# Fitting a helical minibinder to a DUF4351 protein

A tyrosine sits among the leucines of this binding site, offering a broad aromatic ring tipped with a hydroxyl. It belongs to a DUF4351 domain-containing protein from Cyanophyceae, and the sequence used here may be just one domain of it.

Target: MRLWEQPTEIFLQRPGLLPYAVLSQTSDRAAILGKVAQAIDALPDRQQQSNLAAASGILSGLVLDKQVIQRVLRRELMQESVIYQELREEAREEVRQEERLEEARSLILRQLTRKVGEISATAKLQIEALSLTQLEELGEALLNFTTQADLNGWLERSPK

The starting minibinder has 77 residues and meets the target with two helices.

Starting binder: SSHKSEARKRYLKRQAEKLEFAISILEPEFAKELERIAEPSESGSEDKIKQYAELRQLAQEFLEELKKLLRFLRENS

Backbone model:
């Protein structure tokens, strides 16, 4: 089945199909998204409005520029969707986790340099492959390191 | 090891999560639309029965296309 071969009016008349409308057969997808926004605004249930706006924004992102979507769909309405807010928070947490991981690597490498001196390129690559949990374990173990051999031994014993 | 390759994988994973959310909204909203069409058929009009069957098939096919895209995004993330 091909979405872009279907008449747009089929989707605009039914709230549950509104997010599909921008993927239907049309020569002006931004104008169709405007009609979708008007139809959403006419719905009596605020939770339904928020969910359909969020779904419409996601599906429209397949065929329209983000700036067009943001001008046509009300951002505040999309943001009221509880499920949409959970997805945004998960994305933010992933970025925070990556920042923590990079910060932990930098700290561990500085501490290792103080304990055992210059670290080989091979050891640096192995450290860059460690998880945050493994970096924390290395951070505790390095307190007892005195030589490069102590680091190499620890890296050989670490689970892959 | 490239941070740019990791960033693209995270981007695809986030797109998959967004699409999964959209599907989770569309399935129950579609079910509500089918119930609305089915309720008024005291006469059992042939036009309404045919329209119901066509709409059900169309929405199921749309959902299947979205689920194929979701699998593609997951497999490439």
């Amino acid at each position: 089945m091909r979405l872009w071969e279907q008449p747009t009016e089929i989707f605009l008349q039914r709230p549950g199909l509104l997010p599909y409308a921008v993927l239907s057969q049309t020569s002006d997808r931004a104008a169709i998204l405007g009609k979708v926004a008007q139809a959403i605004d006419a719905l009596p249930d605020r939770q339904q409005q928020s969910n359909l706006a969020a779904a419409s924004g996601i599906l429209s992102g397949l065929v329209l520029d983000k700036q067009v979507i943001q001008r046509v769909l009300r951002r505040e309405l999309m943001q009221e969707s509880v499920i949409y807010q959970e997805l945004r928070e998960e994305a933010r947490e992933e970025v925070r986790q990556e920042e923590r991981l990079e910060e932990a690597r930098s700290l561990i490498l500085r501490q290792l340099t103080r304990k055992v001196g210059e670290i080989s390129a091979t050891a640096k690559l192995q450290i860059e492959a460690l998880s945050l949990t493994q970096l924390e374990e290395l951070g505790e173990a390095l307190l007892n390191f005195t030589t490069q051999a102590d680091l190499n031994g620890w890296l050989e014993r670490s689970p892959k | 090891s490239s941070h740019k390759s990791e960033a693209r994988k995270r981007y695809l994973k986030r797109q998959a999560e967004k699409l999964e959310f959209a599907i989770s909204i569309l399935e129950p909203e579609f079910a509500k639309e089918l119930e609305r069409i089915a309720e008024p058929s005291e006469s059992g009009s042939e036009d309404k029965i045919k329209q119901y069957a066509e709409l059900r098939q169309l929405a199921q096919e749309f959902l299947e296309e979205l689920k194929k895209l979701l699998r593609f995004l997951r497999e490439n993330s």

That tyrosine is the target's Y20, which lies against L26 on the binder's first helix and F62 on its second. All structures and binding outcomes here are predictions, untested by experiment. Each design is compared with the parent, the best design up to that point, and every change is made in the binder.

## Around the target's G16, Y20 and I58

The first design makes E33M in helix 1, where the glutamate touches the target's R14 and G16 and hydrogen-bonds to the G16 backbone. The change is predicted to be neutral. Methionine gives up the hydrogen bond but lies against the target's R14 and L17, so nonpolar contact may compensate.

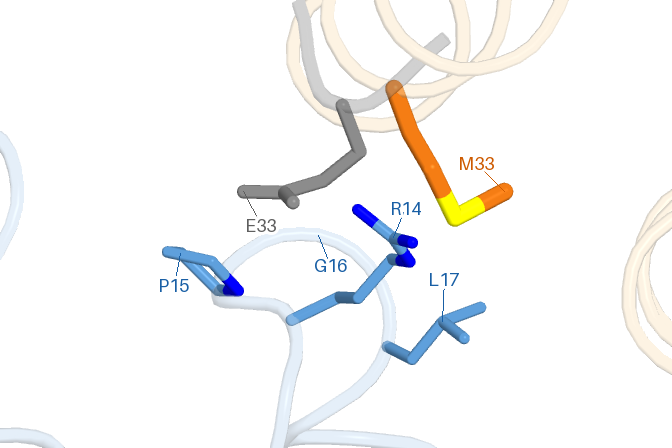
E33M beside the target's R14, G16 and L17, with the old side chain gray, the new one orange and target residues blue. Only one of the repeated predictions is pictured each time, with dashes for its possible hydrogen bonds; the discussion ignores those that don't recur across predictions.

E17D/F62V shortens a helix 1 glutamate near the target's like-charged E90 and E94, along with the helix 2 ring that covers the target's M1, L3, Q6, F11 and Y20. Computed binding holds steady. The aspartate is still near E90, and valine reaches only L3 and Y20, hinting that the full ring is dispensable.

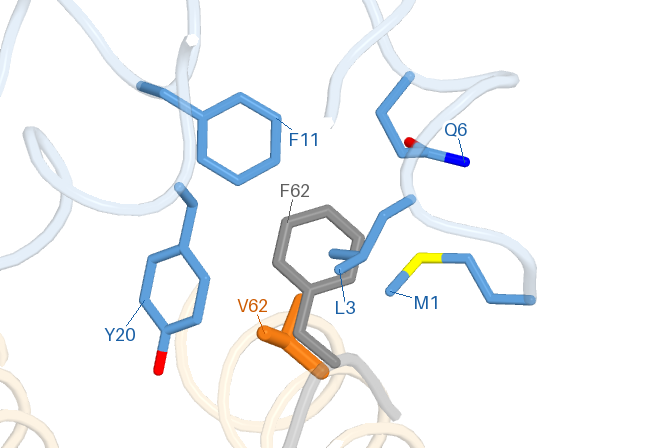
F62V with the target's M1, L3, Q6, F11 and Y20.

H3N/F62I replaces the same ring, plus a histidine that grazes the target's E102 and R105. The calculation again shows no preference. Asparagine makes no lasting contact, while isoleucine meets the target's L3, F11 and Y20.

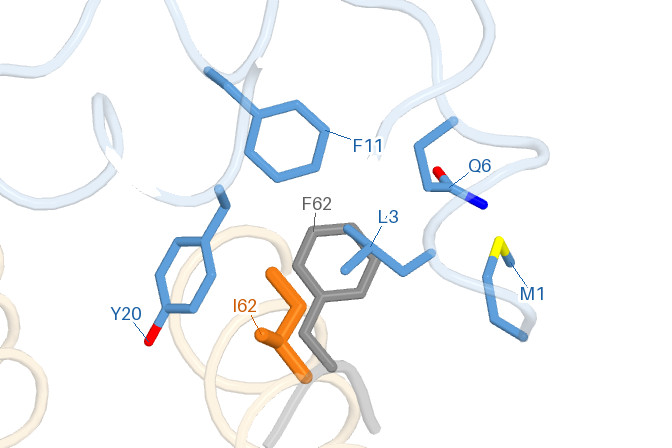
F62I among the target's L3, F11 and Y20.

K18R swaps a helix 1 lysine resting against the target's I58. It is predicted to be neutral. Arginine keeps that contact and adds the target's L87, but the binder's R14 loses its salt bridge to the target's E94.

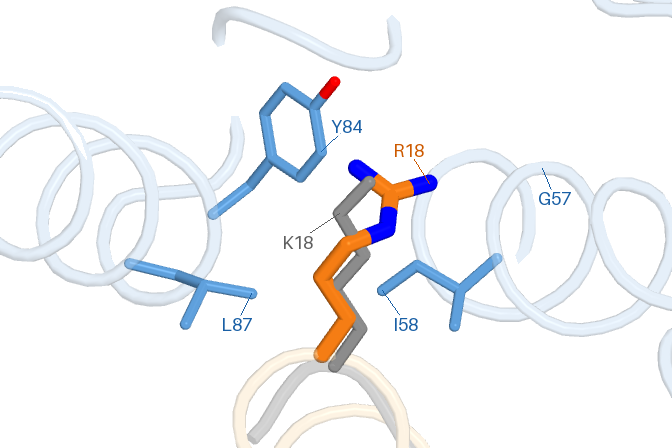
K18R near the target's I58, Y84 and L87.

E33Q removes the charge from the glutamate beside the target's R14 and G16. Computed binding goes down, and the binder cannot be placed reliably. Charge alone is a poor explanation, since uncharged methionine is tolerated, and the cause remains unclear.

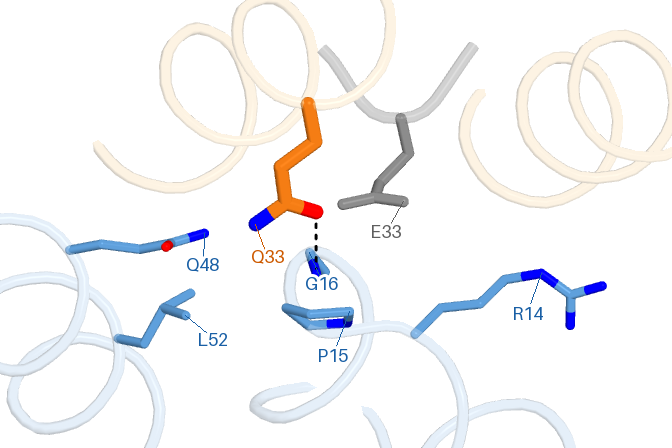
E33Q by the target's R14, P15 and G16.

L26A/Q51F trims the leucine lying on the target's P19 and Y20 and enlarges a helix 2 glutamine that skims the target's R14. This design is a poorer predicted binder, with an uncertain binding mode. Lost nonpolar contact at 26 is a plausible cause, but either change could be responsible.

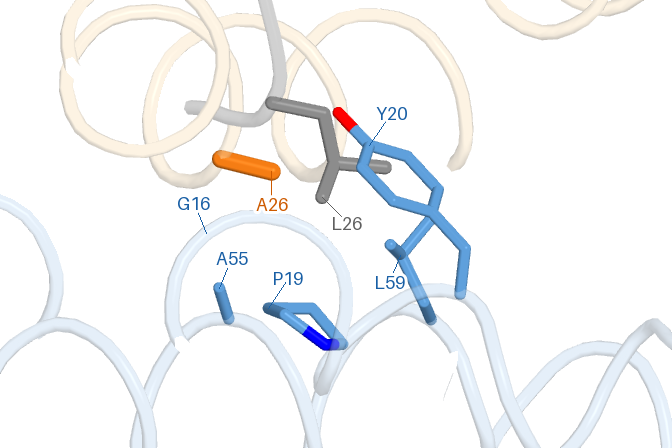
L26A facing the target's P19, Y20, A55 and L59.

A59V enlarges a helix 2 alanine that only just reaches the target's L17 and Y20. Computed binding goes up, and this design becomes the parent. Valine sits against Y20, while the binder's L26 picks up the target's L59 and its F30 picks up the target's L17. The extra methyl groups probably fill a gap beside the tyrosine.

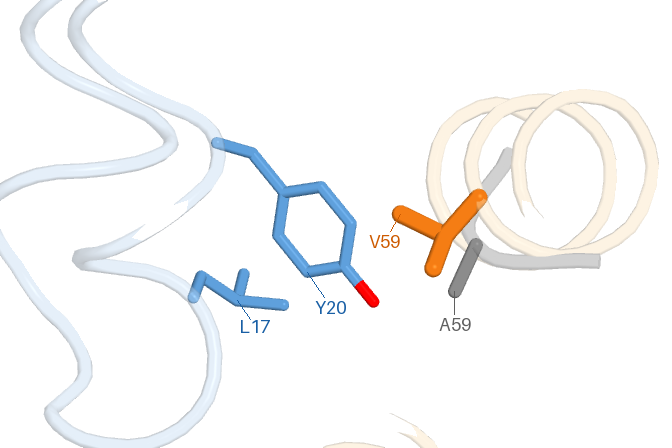
A59V next to the target's L17 and Y20.

## Helix 1 along the target's nonpolar face

F21H/L26I alters a ring touching the target's A54, I58 and I83, and the leucine on the target's P19, Y20 and L59. The pair is strongly disfavored by the calculation, which finds no dependable arrangement. Histidine may be too polar for its patch, or isoleucine may branch too near the backbone; the two effects cannot be separated.

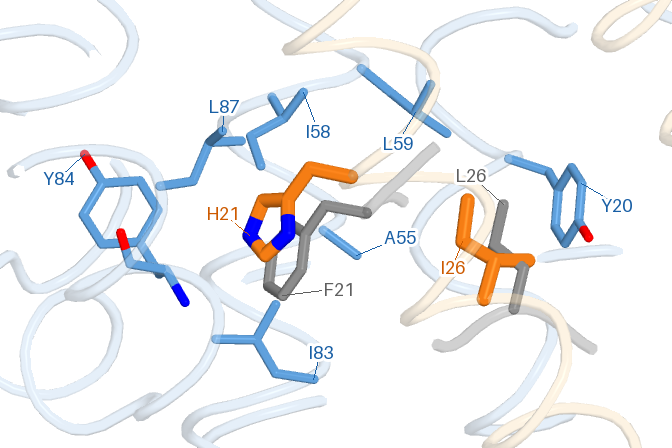
F21H/L26I with the target's Y20, I58, L59 and I83.

L19D puts a charge in place of a leucine that brushes the target's I58. The design is predicted to bind much more weakly and has no trustworthy placement. So faint a contact hardly explains this. Aspartate is a poor helix former and may unsettle the binder itself.

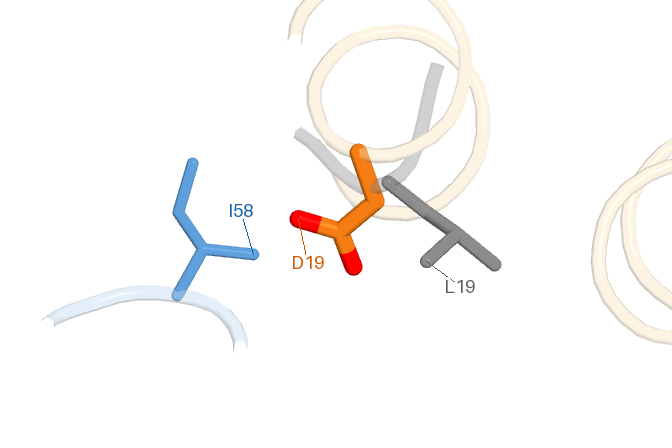
L19D, overlaid on the parent's pose, near the target's I58.

K13R/F21I changes a lysine with no persistent target contact and the ring on the target's A54, I58 and I83. The result is a far better predicted binder, and both changes are carried forward. Isoleucine nestles against the target's I58, Y84, L87 and R88, and the binder's E17 gains a salt bridge to R88. Arginine merely grazes the target's V95, so a better fit at 21 seems the likelier cause, though neither change is tested alone.

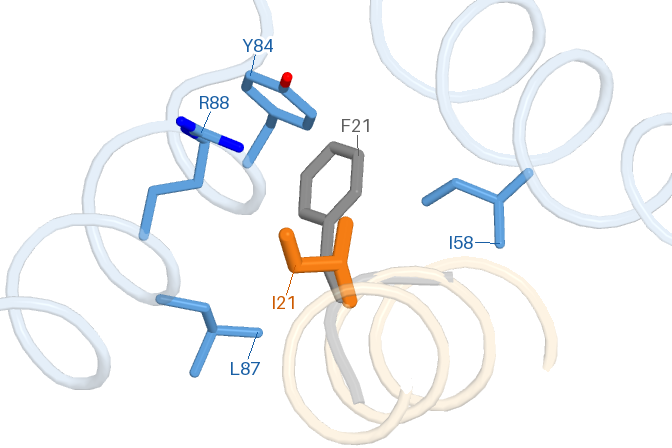
F21I among the target's I58, Y84, L87 and R88, with the old binder overlaid on the new pose.

A22V/E29L enlarges an alanine against the target's I58 and replaces a glutamate that touches the target's L52 and hydrogen-bonds to its Q48. Computed binding drops sharply, leaving the geometry in doubt. Crowding at 22, the loss of that hydrogen bond, or both could be to blame.

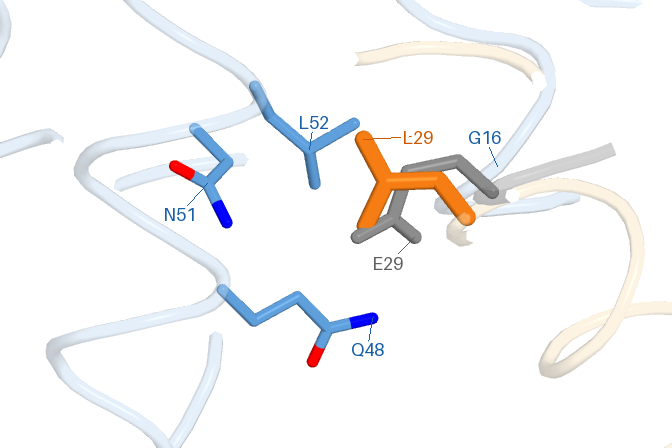
E29L beside the target's Q48, N51 and L52.

## The patches around the target's I58 and Y20

I21V/F62V shrinks the isoleucine on the target's I58, Y84, L87 and R88, and the ring now touching the target's L3, Y20, L23 and L59. The pair is predicted to be neutral. The binder shifts, with V21 on the target's I58 and I83 and V62 on its Y20. Fresh contacts, such as the binder's A22 with the target's L59, may offset the losses.

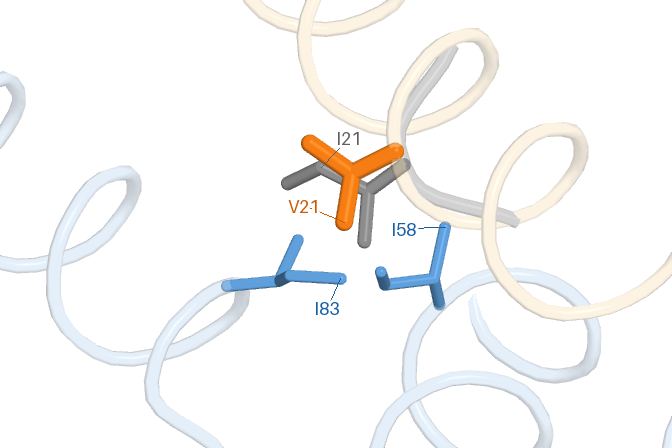
I21V with the target's I58 and I83, the old binder overlaid on the new pose.

F62L changes only that ring beside the target's L3 and Y20. Computed binding is essentially unchanged. Leucine touches the target's M1, L3, F11 and Y20, and a backbone hydrogen bond links it to Y20. This patch seems to accept nonpolar side chains of several shapes.

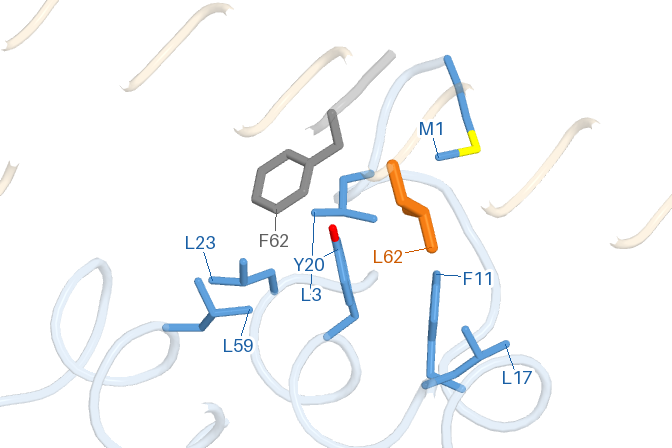
F62L among the target's M1, L3, F11 and Y20.

L26Q makes a polar residue of the leucine enclosed by the target's P19, Y20, A55 and L59. It is predicted to be highly deleterious, and no convincing complex emerges. Burying an amide among these largely nonpolar neighbors is probably costly. The earlier paired designs with alanine or isoleucine here also fit a preference for leucine's size and shape.

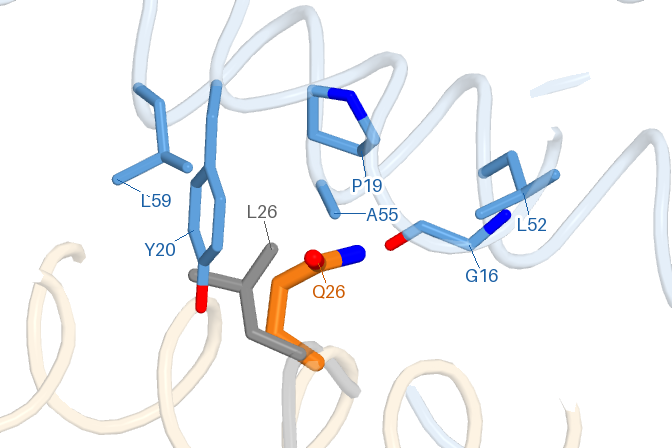
L26Q surrounded by the target's P19, Y20, A55 and L59.

## From the target's R14 to its R88 and M1

I37M replaces a helix 1 isoleucine in only glancing contact with the target's R14. This design is predicted to bind more tightly and takes over as the parent. Methionine lies against the arginine, probably because its longer, flexible chain reaches further. The binder's E54 also gains the target's M1, and its L55 the target's L17.

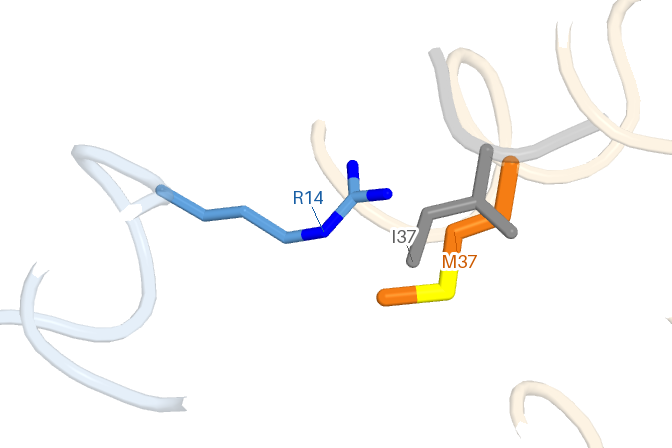
I37M alongside the target's R14.

E17N shortens and neutralizes the glutamate touching the target's R88 and A91. The calculation rates it level with the parent. Asparagine keeps only A91, which suggests that this contact with R88 contributes little.

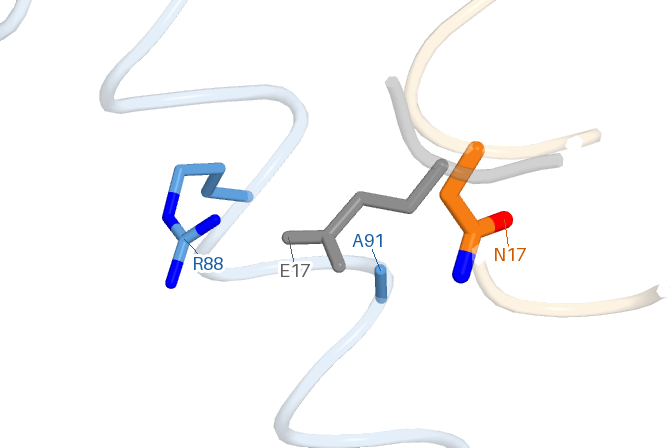
E17N near the target's R88 and A91.

E29L, now on its own, replaces the glutamate that touches the target's Q48 and L52 and hydrogen-bonds to Q48. Computed binding falls steeply. Leucine still reaches L52 but leaves Q48 without its partner, pointing to that polar interaction as an anchor. This change could by itself account for the A22V/E29L result.

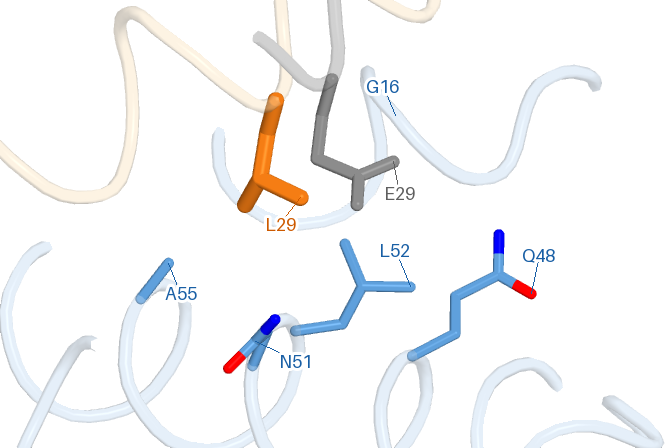
E29L with the target's G16, Q48, L52 and A55.

I21M puts an unbranched chain where isoleucine meets the target's I58, Y84 and L87. The design is predicted to bind more weakly. Methionine keeps those neighbors and adds the target's I83, but the binder's E17, E20 and I25 lose their contacts with the target's R88, L87 and I83, respectively. A compact, branched residue may let the helix seat better.

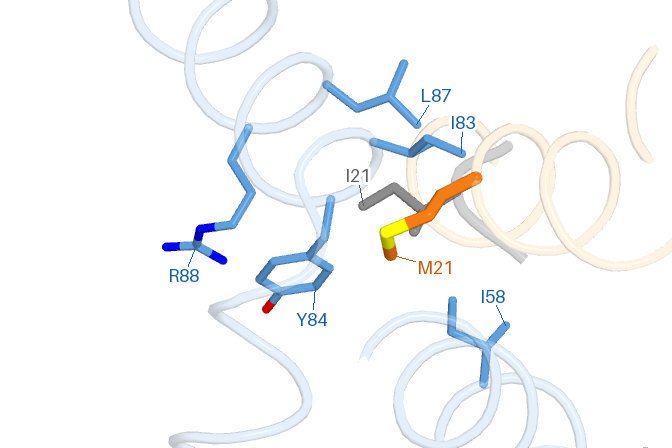
I21M among the target's I58, I83, Y84 and L87.

E54R reverses the charge of a helix 2 glutamate touching the target's M1. It is predicted to be neutral. Arginine makes no sustained contact with the target, so this position appears peripheral.

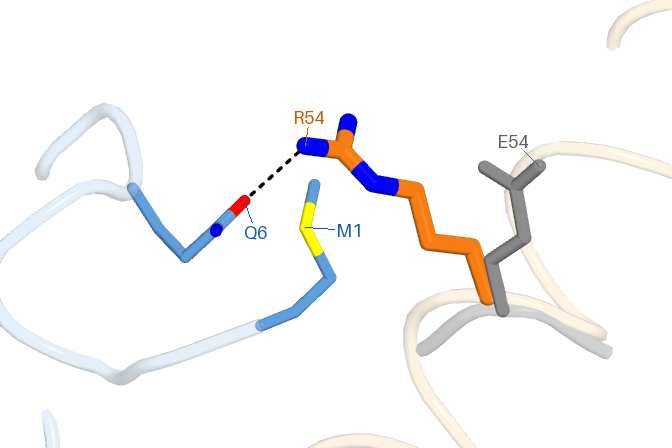
E54R near the target's M1 and Q6.

## What the target wants

The best design carries K13R/F21I/I37M/A59V and is a far better predicted binder than the starting sequence, with a confidently modelled interface.

Final binder: SSHKSEARKRYLRRQAEKLEIAISILEPEFAKELERMAEPSESGSEDKIKQYAELRQLVQEFLEELKKLLRFLRENS

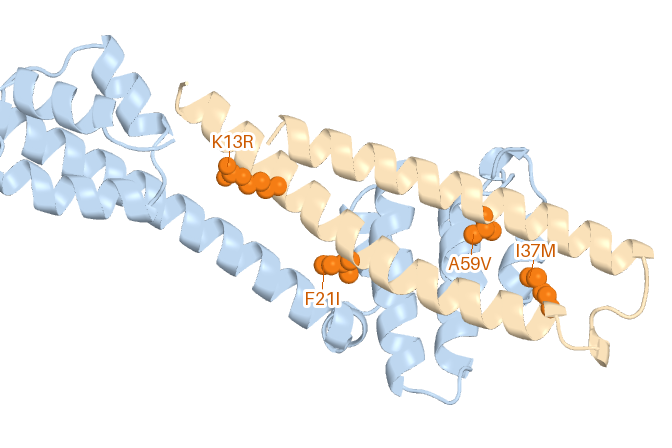
The final complex, with the target pale blue, the binder pale orange and side chains that differ from the start as orange spheres.

The predictions favor a closely fitted nonpolar center. Around the target's Y20, that means leucine at binder position 26 and valine rather than alanine at 59, while 62 accepts phenylalanine or an aliphatic residue. Against the target's I58, Y84 and L87, they favor a compact, branched residue at 21, with isoleucine beating methionine directly and outdoing phenylalanine in the company of K13R.

Toward the edge, they favor glutamate at binder position 29 to hydrogen-bond with the target's Q48, and methionine at 37 to lie along the target's R14. Binder positions 17, 18 and 54 tolerate the polar swaps tried. The changes to avoid, by these calculations, are glutamine at 26 or 33, leucine at 29, and aspartate at 19, even though that last position hardly meets the target.